Engineer: The target is the ribosomal processing cysteine protease Prp from Bacillota: MTKAVFWIENGEYIGFEISGHTGNNIIGKDIVCAAISAMTMLTVNTICDVYKQRANTSIDDSRASVSFKLKSRNKGSLGLIRGFYNELAALKEDYPENIDIRAEEILRKGVE

The starting antibody Fv, numbered sequentially along each chain, is: VH: EVQLVESGGGLVQPGGSLRLSCAASGYSFSSGAIHWVRQAPGKGLEWIGGIITAVGVTIFSPKFKGRFTISADTSKNTAYLQMNSLRAEDTAVYYCARDFFGIPLLYWGQGTLVTVSS VL: DIQMTQSPSSLSASVGDRVTITCRASSSINDNRLHWYQQKPGKAPKLLIYSASNLRSGVPSRFSGSRSGTDFTLTISSLQPEDFATYYCQQNYGTPTFGQGTKVEIK

Predicted starting complex, target first:
């Protein structure tokens, strides 16, 4: 199962974390994992390489996860992250056992 | 628990061919790409190319395009490097490595030695 | 087509020394596209630093990465005996390329 958490600040999607199975993921034909990986790479690479926006990317090997959060923003980068959320939500409708997706407001506990 | 194991190295004559294998385990093989990197004895690292395993799209360093091909078999969780028209300068340890969401070459295999000599 | 020129090609230093290794990109690249690897003799390389300045989990805090213009720097603040290795930078902003490597020898 792939887990996706999107972070929202003032109604804008500003980042996400994607994680999945590591030790049990010998599927060979898991088209859902391939689709998520391709959309993630498209989102990250367009923001960084085409829109030239700065972002924090980090890896947590213990959770097999990657996180991505904008440091600088433009309309295109924000729209792309929102579009990525929408496409994952649509994909979950067809593959509800393979995807867990959530969006969370990041100002919930004071300053960040 | 991510493991990449290269095999198929050995001695081959100039002009010969060899196919290397990269058996992957401990992750979803259809996620991301497998890269091939080589290192001649006493020399630096050289990126050969990579494959997006789920769809079979390959990208090569311009230096290797034409003589080397990369493929993957998702049913066997294995990527391949086919090397043709081998030359003495292709003598190297060949590594496979995987990226993880835009962080390239996060996990590496142990390498397999290819020696091209008469 | 982006070349990484790494300097020095080798160095000798004592335990406790500050060591600095530089990679210069032939054209401007984004920070998230520059990475540093450590390789010990007979072993595969290991990722140390990704995206110019982020330490991989488990890498000691004596390692750090930084950027000034097209120059990227790996610093070891206090060299330890286990830091004997060759260090490579690598970019993937375009077709991936490595620097030629810096061999660090303990004196």
């Amino acid at each position: 199962m792939t887990k996706a958490v999107f972070w929202i600040e003032n109604g804008e999607y500003i980042g996400f974390e994607i994680s999945g199975h590591t030790g049990n993921n010998i599927i060979g034909k898991d088209i859902v994992c391939a689709a998520i990986s391709a959309m993630t790479m498209l989102t990250v690479n367009t923001i960084c390489d085409v829109y030239k926006q700065r972002a924090n990317t980090s890896i947590d090997d213990s959770r097999a996860s990657v996180s991505f959060k904008l440091k600088s923003r433009n309309k295109g980068s924000l729209g792309l992250i929102r579009g990525f959320y929408n496409e994952l939500a649509a994909l979950k409708e067809d593959y509800p056992e393979n995807i867990d997706i959530r969006a969370e407001e990041i100002l919930r506990k004071g300053v960040e | 628990e991510v493991q990449l194991v290269e095999s198929g190295g050995g001695l081959v004559q100039p002009g010969g061919s060899l196919r290397l294998s990269c058996a992957a385990s401990g992750y979803s093989f259809s996620s991301g790409a497998i890269h091939w990197v080589r290192q001649a004895p006493g020399k630096g690292l050289e990126w050969i190319g990579g494959i997006i395993t789920a769809v079979g799209v390959t990208i090569f360093s311009p230096k290797f395009k034409g003589r080397f091909t990369i493929s993957a078999d998702t049913s066997k969780n294995t990527a391949y490097l086919q090397m043709n028209s081998l030359r003495a300068e292709d003598t190297a340890v060949y590594y496979c490595a995987r990226d993880f969401f835009g962080i390239p070459l996060l996990y590496w295999g142990q390498g397999t030695l290819v020696t091209v000599s008469s | 087509d982006i070349q990484m020129t790494q300097s020095p090609s080798s160095l000798s230093a004592s335990v406790g020394d500050r060591v600095t290794i530089t990679c210069r990109a032939s054209s401007s690249i984004n920070d998230n596209r520059l990475h540093w690897y450590q390789q010990k003799p007979g072993k595969a390389p290991k990722l140390l630093i990704y995206s110019a300045s982020n330490l991989r989990s488990g890498v000691p805090s004596r390692f750090s990465g930084s950027r000034s213009g097209t120059d990227f720097t790996l610093t070891i603040s206090s060299l330890q005996p286990e830091d004997f290795a060759t260090y490579y930078c690598q970019q993937n902003y375009g077709t991936p390329t490595f620097g030629q490597g810096t061999k660090v020898e303990i004196k």

Analyst: Every structure and binding effect here is computed, and none is measured.

Engineer: Is a mutant with leucine in place of VL Arg33 predicted to bind weaker or stronger than the starting template?

Analyst: Far weaker, the prediction says. This CDR-L1 arginine hydrogen-bonds to target Asn45 and forms a salt bridge with Asp49. Leucine can do neither, which may be why no reliable pose emerges.

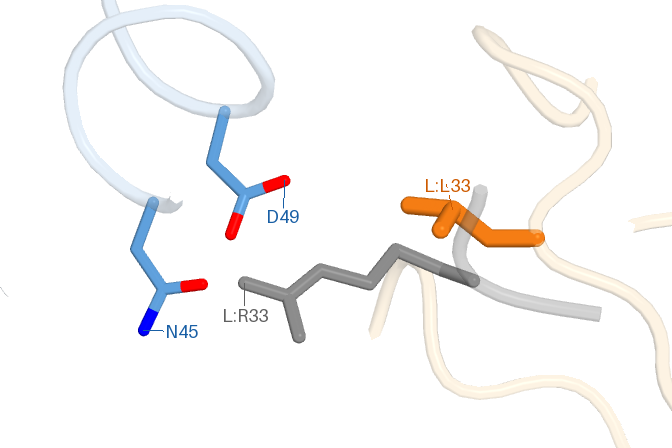
Leucine in place of VL Arg33 near target Asn45 and Asp49, with the old side chain gray, the new orange and target residues blue. Each close-up shows one of several predicted models, with close polar atoms joined by dashes; the discussion ignores those that don't recur across predictions.

Engineer: Does a mutant with alanine in place of VH Gly26, glutamate in place of VL Asn32 and histidine in place of VL Tyr93 retain less computed affinity?

Analyst: Yes, far less is predicted, and its placement is uncertain. Asn32 rested against target Cys48, while Tyr93 met Asp49 and hydrogen-bonded to Lys52. Glutamate might repel Asp49, but no mutation is isolated.

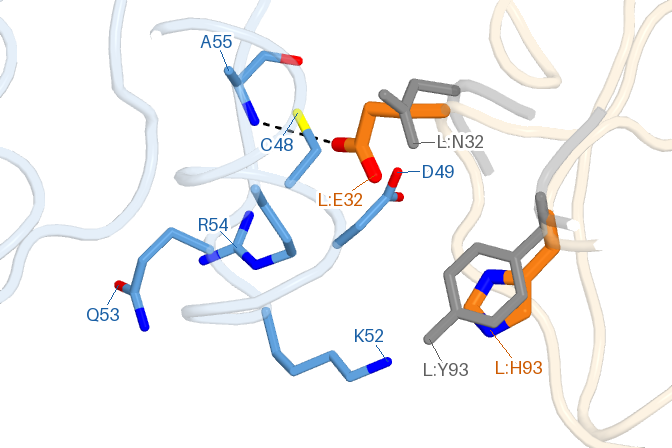
Glutamate in place of VL Asn32 and histidine in place of VL Tyr93, near target Cys48, Asp49 and Lys52.

Engineer: Better, worse or tie for serine in place of VL Asn30?

Analyst: Better, as modelled, so it becomes the template. Serine keeps the hydrogen bond to target Asp49 and loses the one to the Cys48 backbone. Those contacts don't explain the gain.

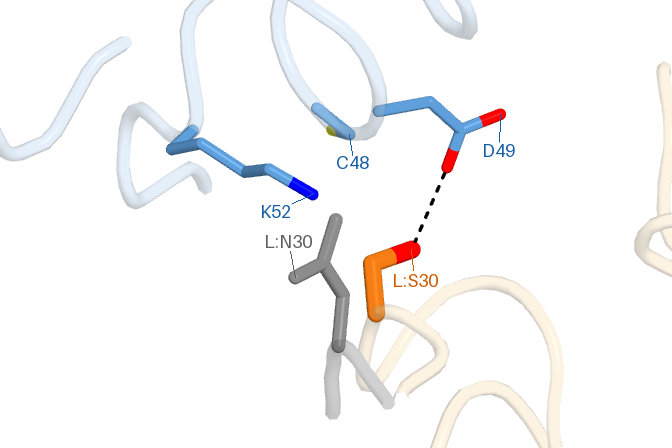
Serine in place of VL Asn30, near target Cys48, Asp49 and Lys52.

Engineer: Is predicted binding weaker or stronger with arginine in place of VH Gly102 and serine in place of VL Tyr50?

Analyst: Most likely far weaker, with no dependable pose. Framework Tyr50 lay against target Ser58 and Ile59 and bonded to the latter's backbone. Serine probably leaves a gap, and arginine puts charge near target Met41. Either could hurt.

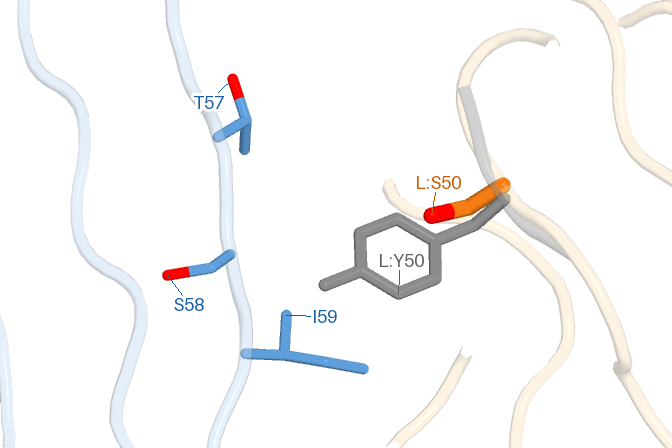
Serine in place of VL Tyr50, overlaid on the earlier pose beside target Thr57, Ser58 and Ile59.

Engineer: Does leucine in place of VH Ser30 retain less predicted affinity?

Analyst: No, about the same is expected, so the template stands. Both side chains rest against target Asp30 from CDR-H1, and the extra bulk finds no new partner.

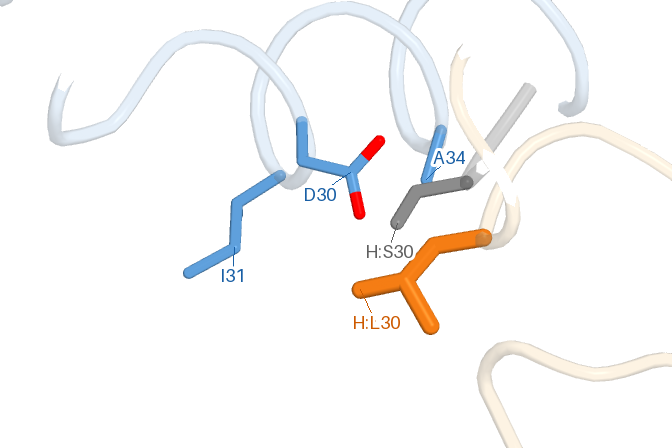
Leucine in place of VH Ser30, near target Asp30, Ile31 and Ala34.

Engineer: How would you tag valine in place of VH Tyr27, isoleucine in place of VL Arg33 and lysine in place of VL Arg56?

Analyst: Far worse, by prediction, with no trustworthy pose. Tyr27 had no stable contact, but Arg33 paired with target Asp49 and Arg56 with Asp61. Lysine keeps the charge and isoleucine doesn't, so the earlier leucine result makes position 33 the main suspect.

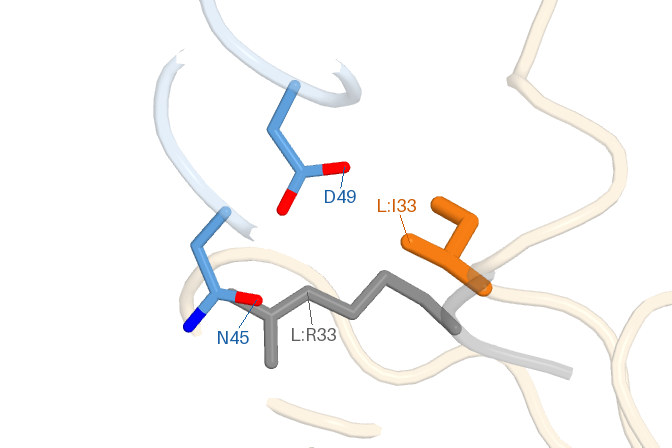
Isoleucine in place of VL Arg33, near target Asn45 and Asp49.

Engineer: With tyrosine in place of VH Ala54, phenylalanine in place of VH Gly102 and valine in place of VL Asn32, is the mutant expected to bind weaker or stronger?

Analyst: Stronger, most likely, and all three enter the template. Gly102 in CDR-H3 only grazed target Met41, whereas phenylalanine nestles against Val44, Thr57, Val66 and Phe68. Tyr54 in CDR-H2 spreads over target Asp30, Ile31 and Ala34. Val32 keeps target Cys48 but gives up a hydrogen bond to Asn45. Added hydrophobic burial plausibly outweighs the lost polar contacts, though the credit can't be divided.

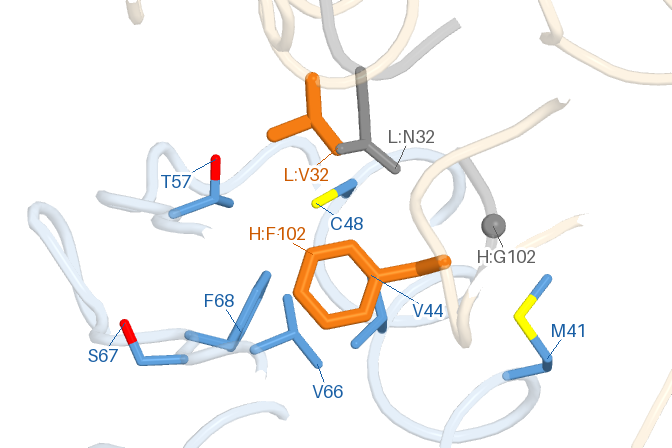
Phenylalanine in place of VH Gly102 and valine in place of VL Asn32, near target Val44, Cys48, Val66 and Phe68.

Engineer: Is less modelled affinity retained with alanine in place of VH Tyr54 and histidine in place of VL Arg33?

Analyst: Yes, less is predicted, so neither stays. Alanine merely brushes target Ala34. Histidine hydrogen-bonds to target Asp49, but the salt bridge and the bond to Asn45 disappear. Either loss could matter.

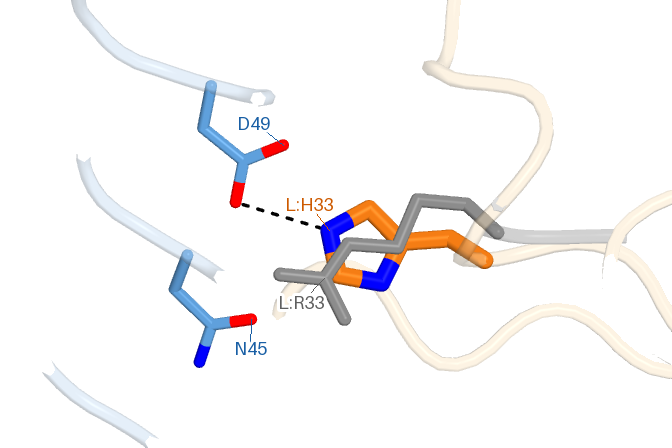
Histidine in place of VL Arg33, near target Asn45 and Asp49.

Engineer: Better, worse or tie for glutamate in place of VL Ser57?

Analyst: A computed tie, leaving the template unchanged. Serine in CDR-L2 hardly reached target Asp61. Glutamate bonds to that residue's backbone but brings negative charge close to Asp60 and Asp61, and the effects may cancel.

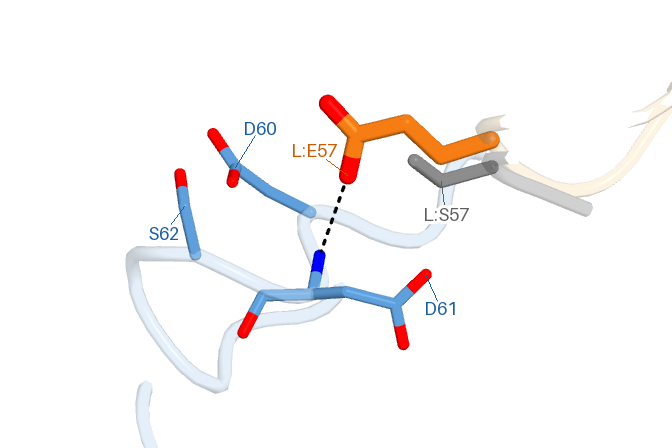
Glutamate in place of VL Ser57, near target Asp60, Asp61 and Ser62.

Engineer: Is computed binding weaker or stronger with alanine in place of VH Ser31, tyrosine in place of VL Ser30 and valine in place of VL Tyr93?

Analyst: Far weaker, most likely. Ala31 touches target His21 and Cys33 but lacks serine's backbone hydrogen bond to Ser37. Tyr30 gains target Lys52, while Val93 in CDR-L3 loses Asp49. The losses may dominate, but no single cause is established.

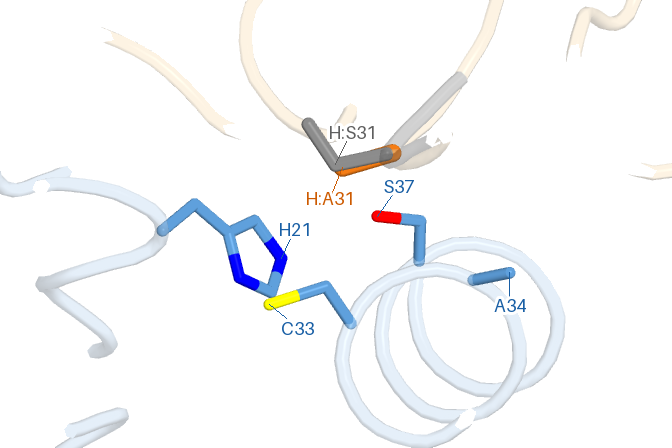
Alanine in place of VH Ser31, near target His21, Cys33 and Ser37.

Engineer: Is valine in place of VH Ile103 expected to retain less affinity?

Analyst: No, it is modelled as about equal, and isoleucine stays. The shorter side chain keeps target Ile59 and lets go of Val66, suggesting that extra reach matters little.

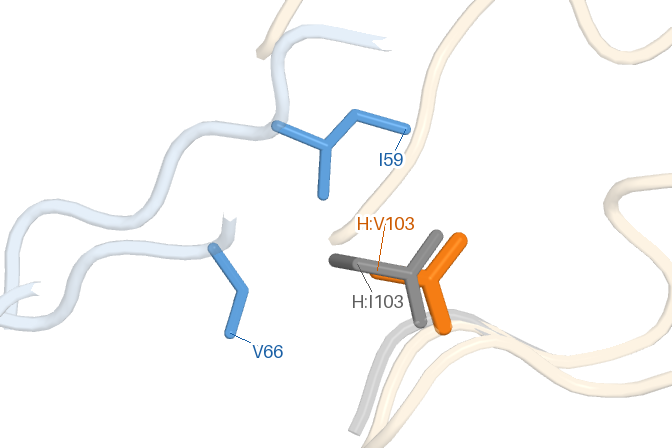
Valine in place of VH Ile103, near target Ile59 and Val66.

Engineer: What tag fits leucine in place of VH Tyr54 with histidine in place of VL Arg33?

Analyst: Worse, by prediction. Leucine holds target Ala34 but misses Asp30 and Ile31, and histidine again forfeits the Asp49 salt bridge. Both histidine mutants also lack Tyr54, so the causes remain entangled.

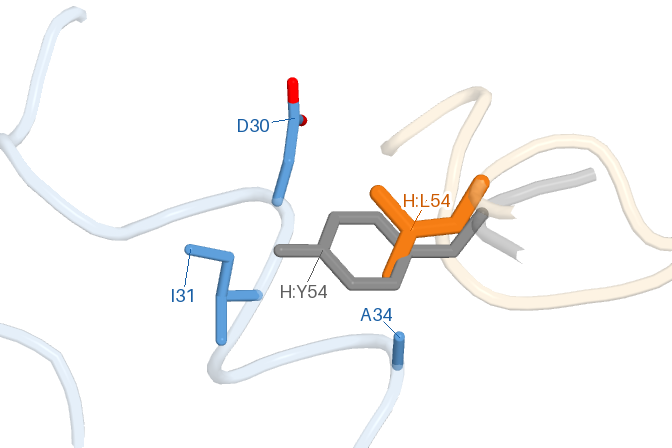
Leucine in place of VH Tyr54, near target Asp30, Ile31 and Ala34.

Engineer: With arginine in place of VH Phe101, phenylalanine in place of VH Tyr107 and leucine in place of VL Tyr50, is the mutant predicted to bind weaker or stronger?

Analyst: Far weaker is the expectation. Arg101 bonds to the target backbone at Ile18, Gly20 and Ala64 but loses Thr40, and burying its charge near Ile18 and Val66 may be costly. Leu50 still covers target Ile59 but drops the backbone hydrogen bond. Position 107 only skims target Asp61 either way.

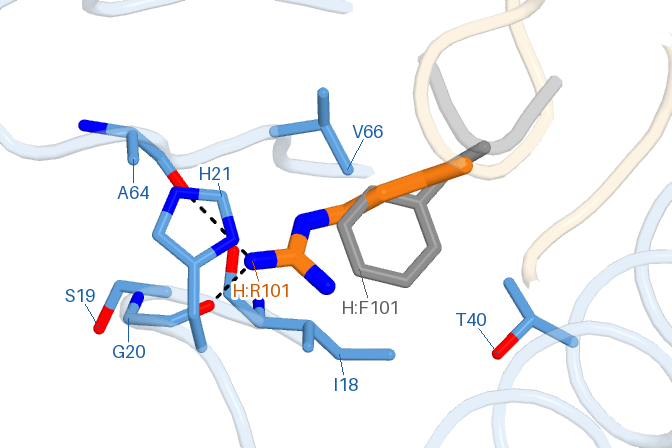
Arginine in place of VH Phe101, near target Ile18, Gly20, Thr40, Ala64 and Val66.

Engineer: Does arginine in place of VH Ser30 retain less computed affinity?

Analyst: No, it is predicted to hold more and joins the template. Serine simply touched target Asp30. Arginine forms a salt bridge with it, reaches Ala34 and bonds through its backbone to Ser37. Both charge and fit could contribute.

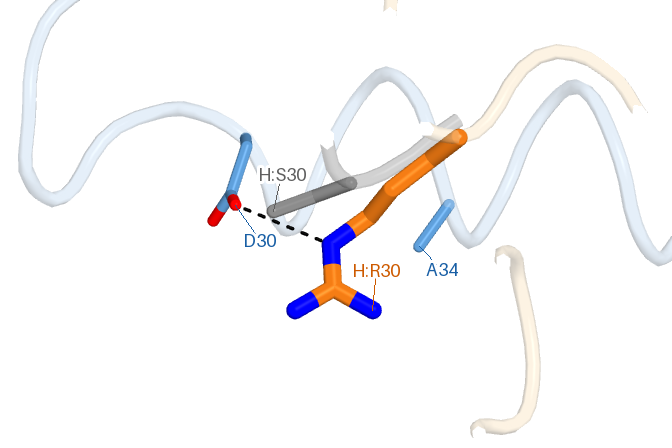
Arginine in place of VH Ser30, near target Asp30 and Ala34.

Engineer: Better, worse or tie for serine in place of VH Arg30 and glycine in place of VH Phe102?

Analyst: Far worse, as computed, and the pose moves. The salt bridge to target Asp30 goes, and glycine vacates the patch around target Val44, Val66 and Phe68. The drop exceeds what arginine gained, suggesting that Phe102 matters too.

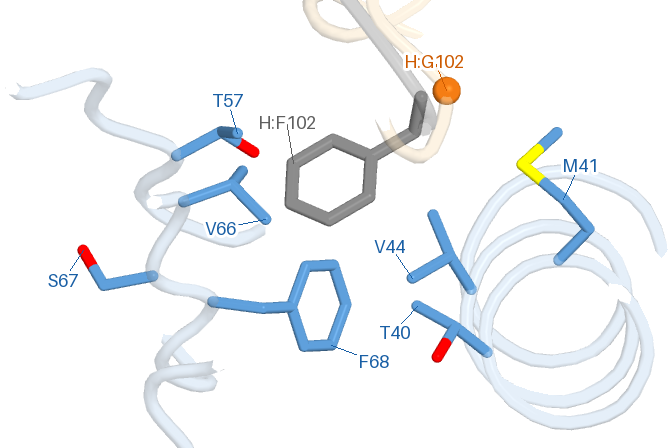
Glycine in place of VH Phe102, near target Met41, Val44, Val66 and Phe68.

Engineer: Is modelled binding weaker or stronger with leucine in place of VH Arg30 and asparagine in place of VL Ser30?

Analyst: Stronger, most likely, so both are kept. Leucine gives up the salt bridge but lies along target Asp30, Cys33 and Ala34, keeping the backbone bond to Ser37. Asparagine bonds to the target backbone at Cys48 and Gln53, which serine scarcely reached. Earlier, leucine only tied and serine beat asparagine, so these preferences seem to depend on the surrounding residues.

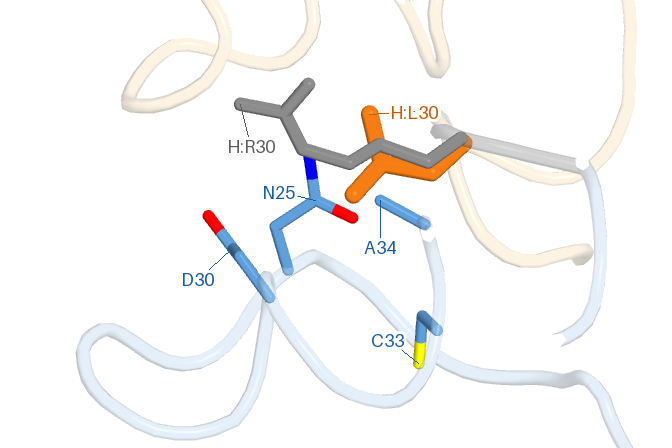
Leucine in place of VH Arg30, near target Asp30, Cys33 and Ala34.

Engineer: Which design is best overall?

Analyst: That last mutant, predicted to bind far better than the start, with a confidently modelled interface. It carries VH Leu30, Tyr54 and Phe102 and VL Val32, with VL Asn30 restored: VH: EVQLVESGGGLVQPGGSLRLSCAASGYSFLSGAIHWVRQAPGKGLEWIGGIITYVGVTIFSPKFKGRFTISADTSKNTAYLQMNSLRAEDTAVYYCARDFFFIPLLYWGQGTLVTVSS VL: DIQMTQSPSSLSASVGDRVTITCRASSSINDVRLHWYQQKPGKAPKLLIYSASNLRSGVPSRFSGSRSGTDFTLTISSLQPEDFATYYCQQNYGTPTFGQGTKVEIK

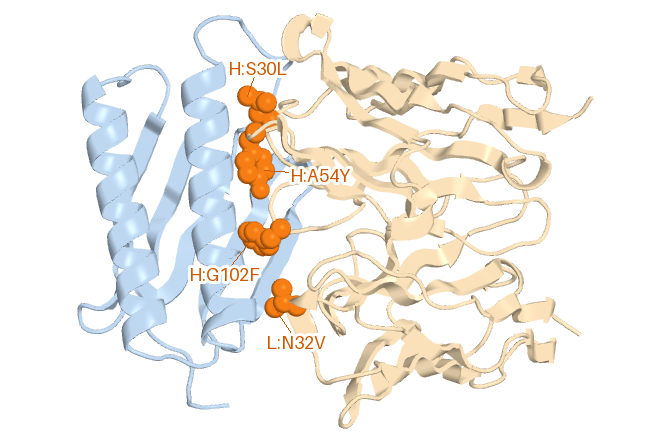
The final complex, with the target pale blue, the binder pale orange and side chains that differ from the start as orange spheres.

Engineer: What does this target want from a binder?

Analyst: The predictions favor aromatic CDR-H3 side chains, VH Phe100, Phe101 and Phe102, over the largely hydrophobic surface around target Ile18, Val44, Val66 and Phe68. The target helix around Ala34 appears to suit tyrosine at VH 54 and, depending on context, leucine or arginine at VH 30.

The clearest single preference is VL Arg33 against target Asn45 and Asp49. VL Tyr50 on target Ile59, Tyr93 on Asp49 and Arg56 on Asp61 also look worth keeping, though they were only changed in combination. The predictions argue against aliphatic residues at VL 33 and, less directly, against arginine at VH 101 or 102 and shrinking the interface aromatics.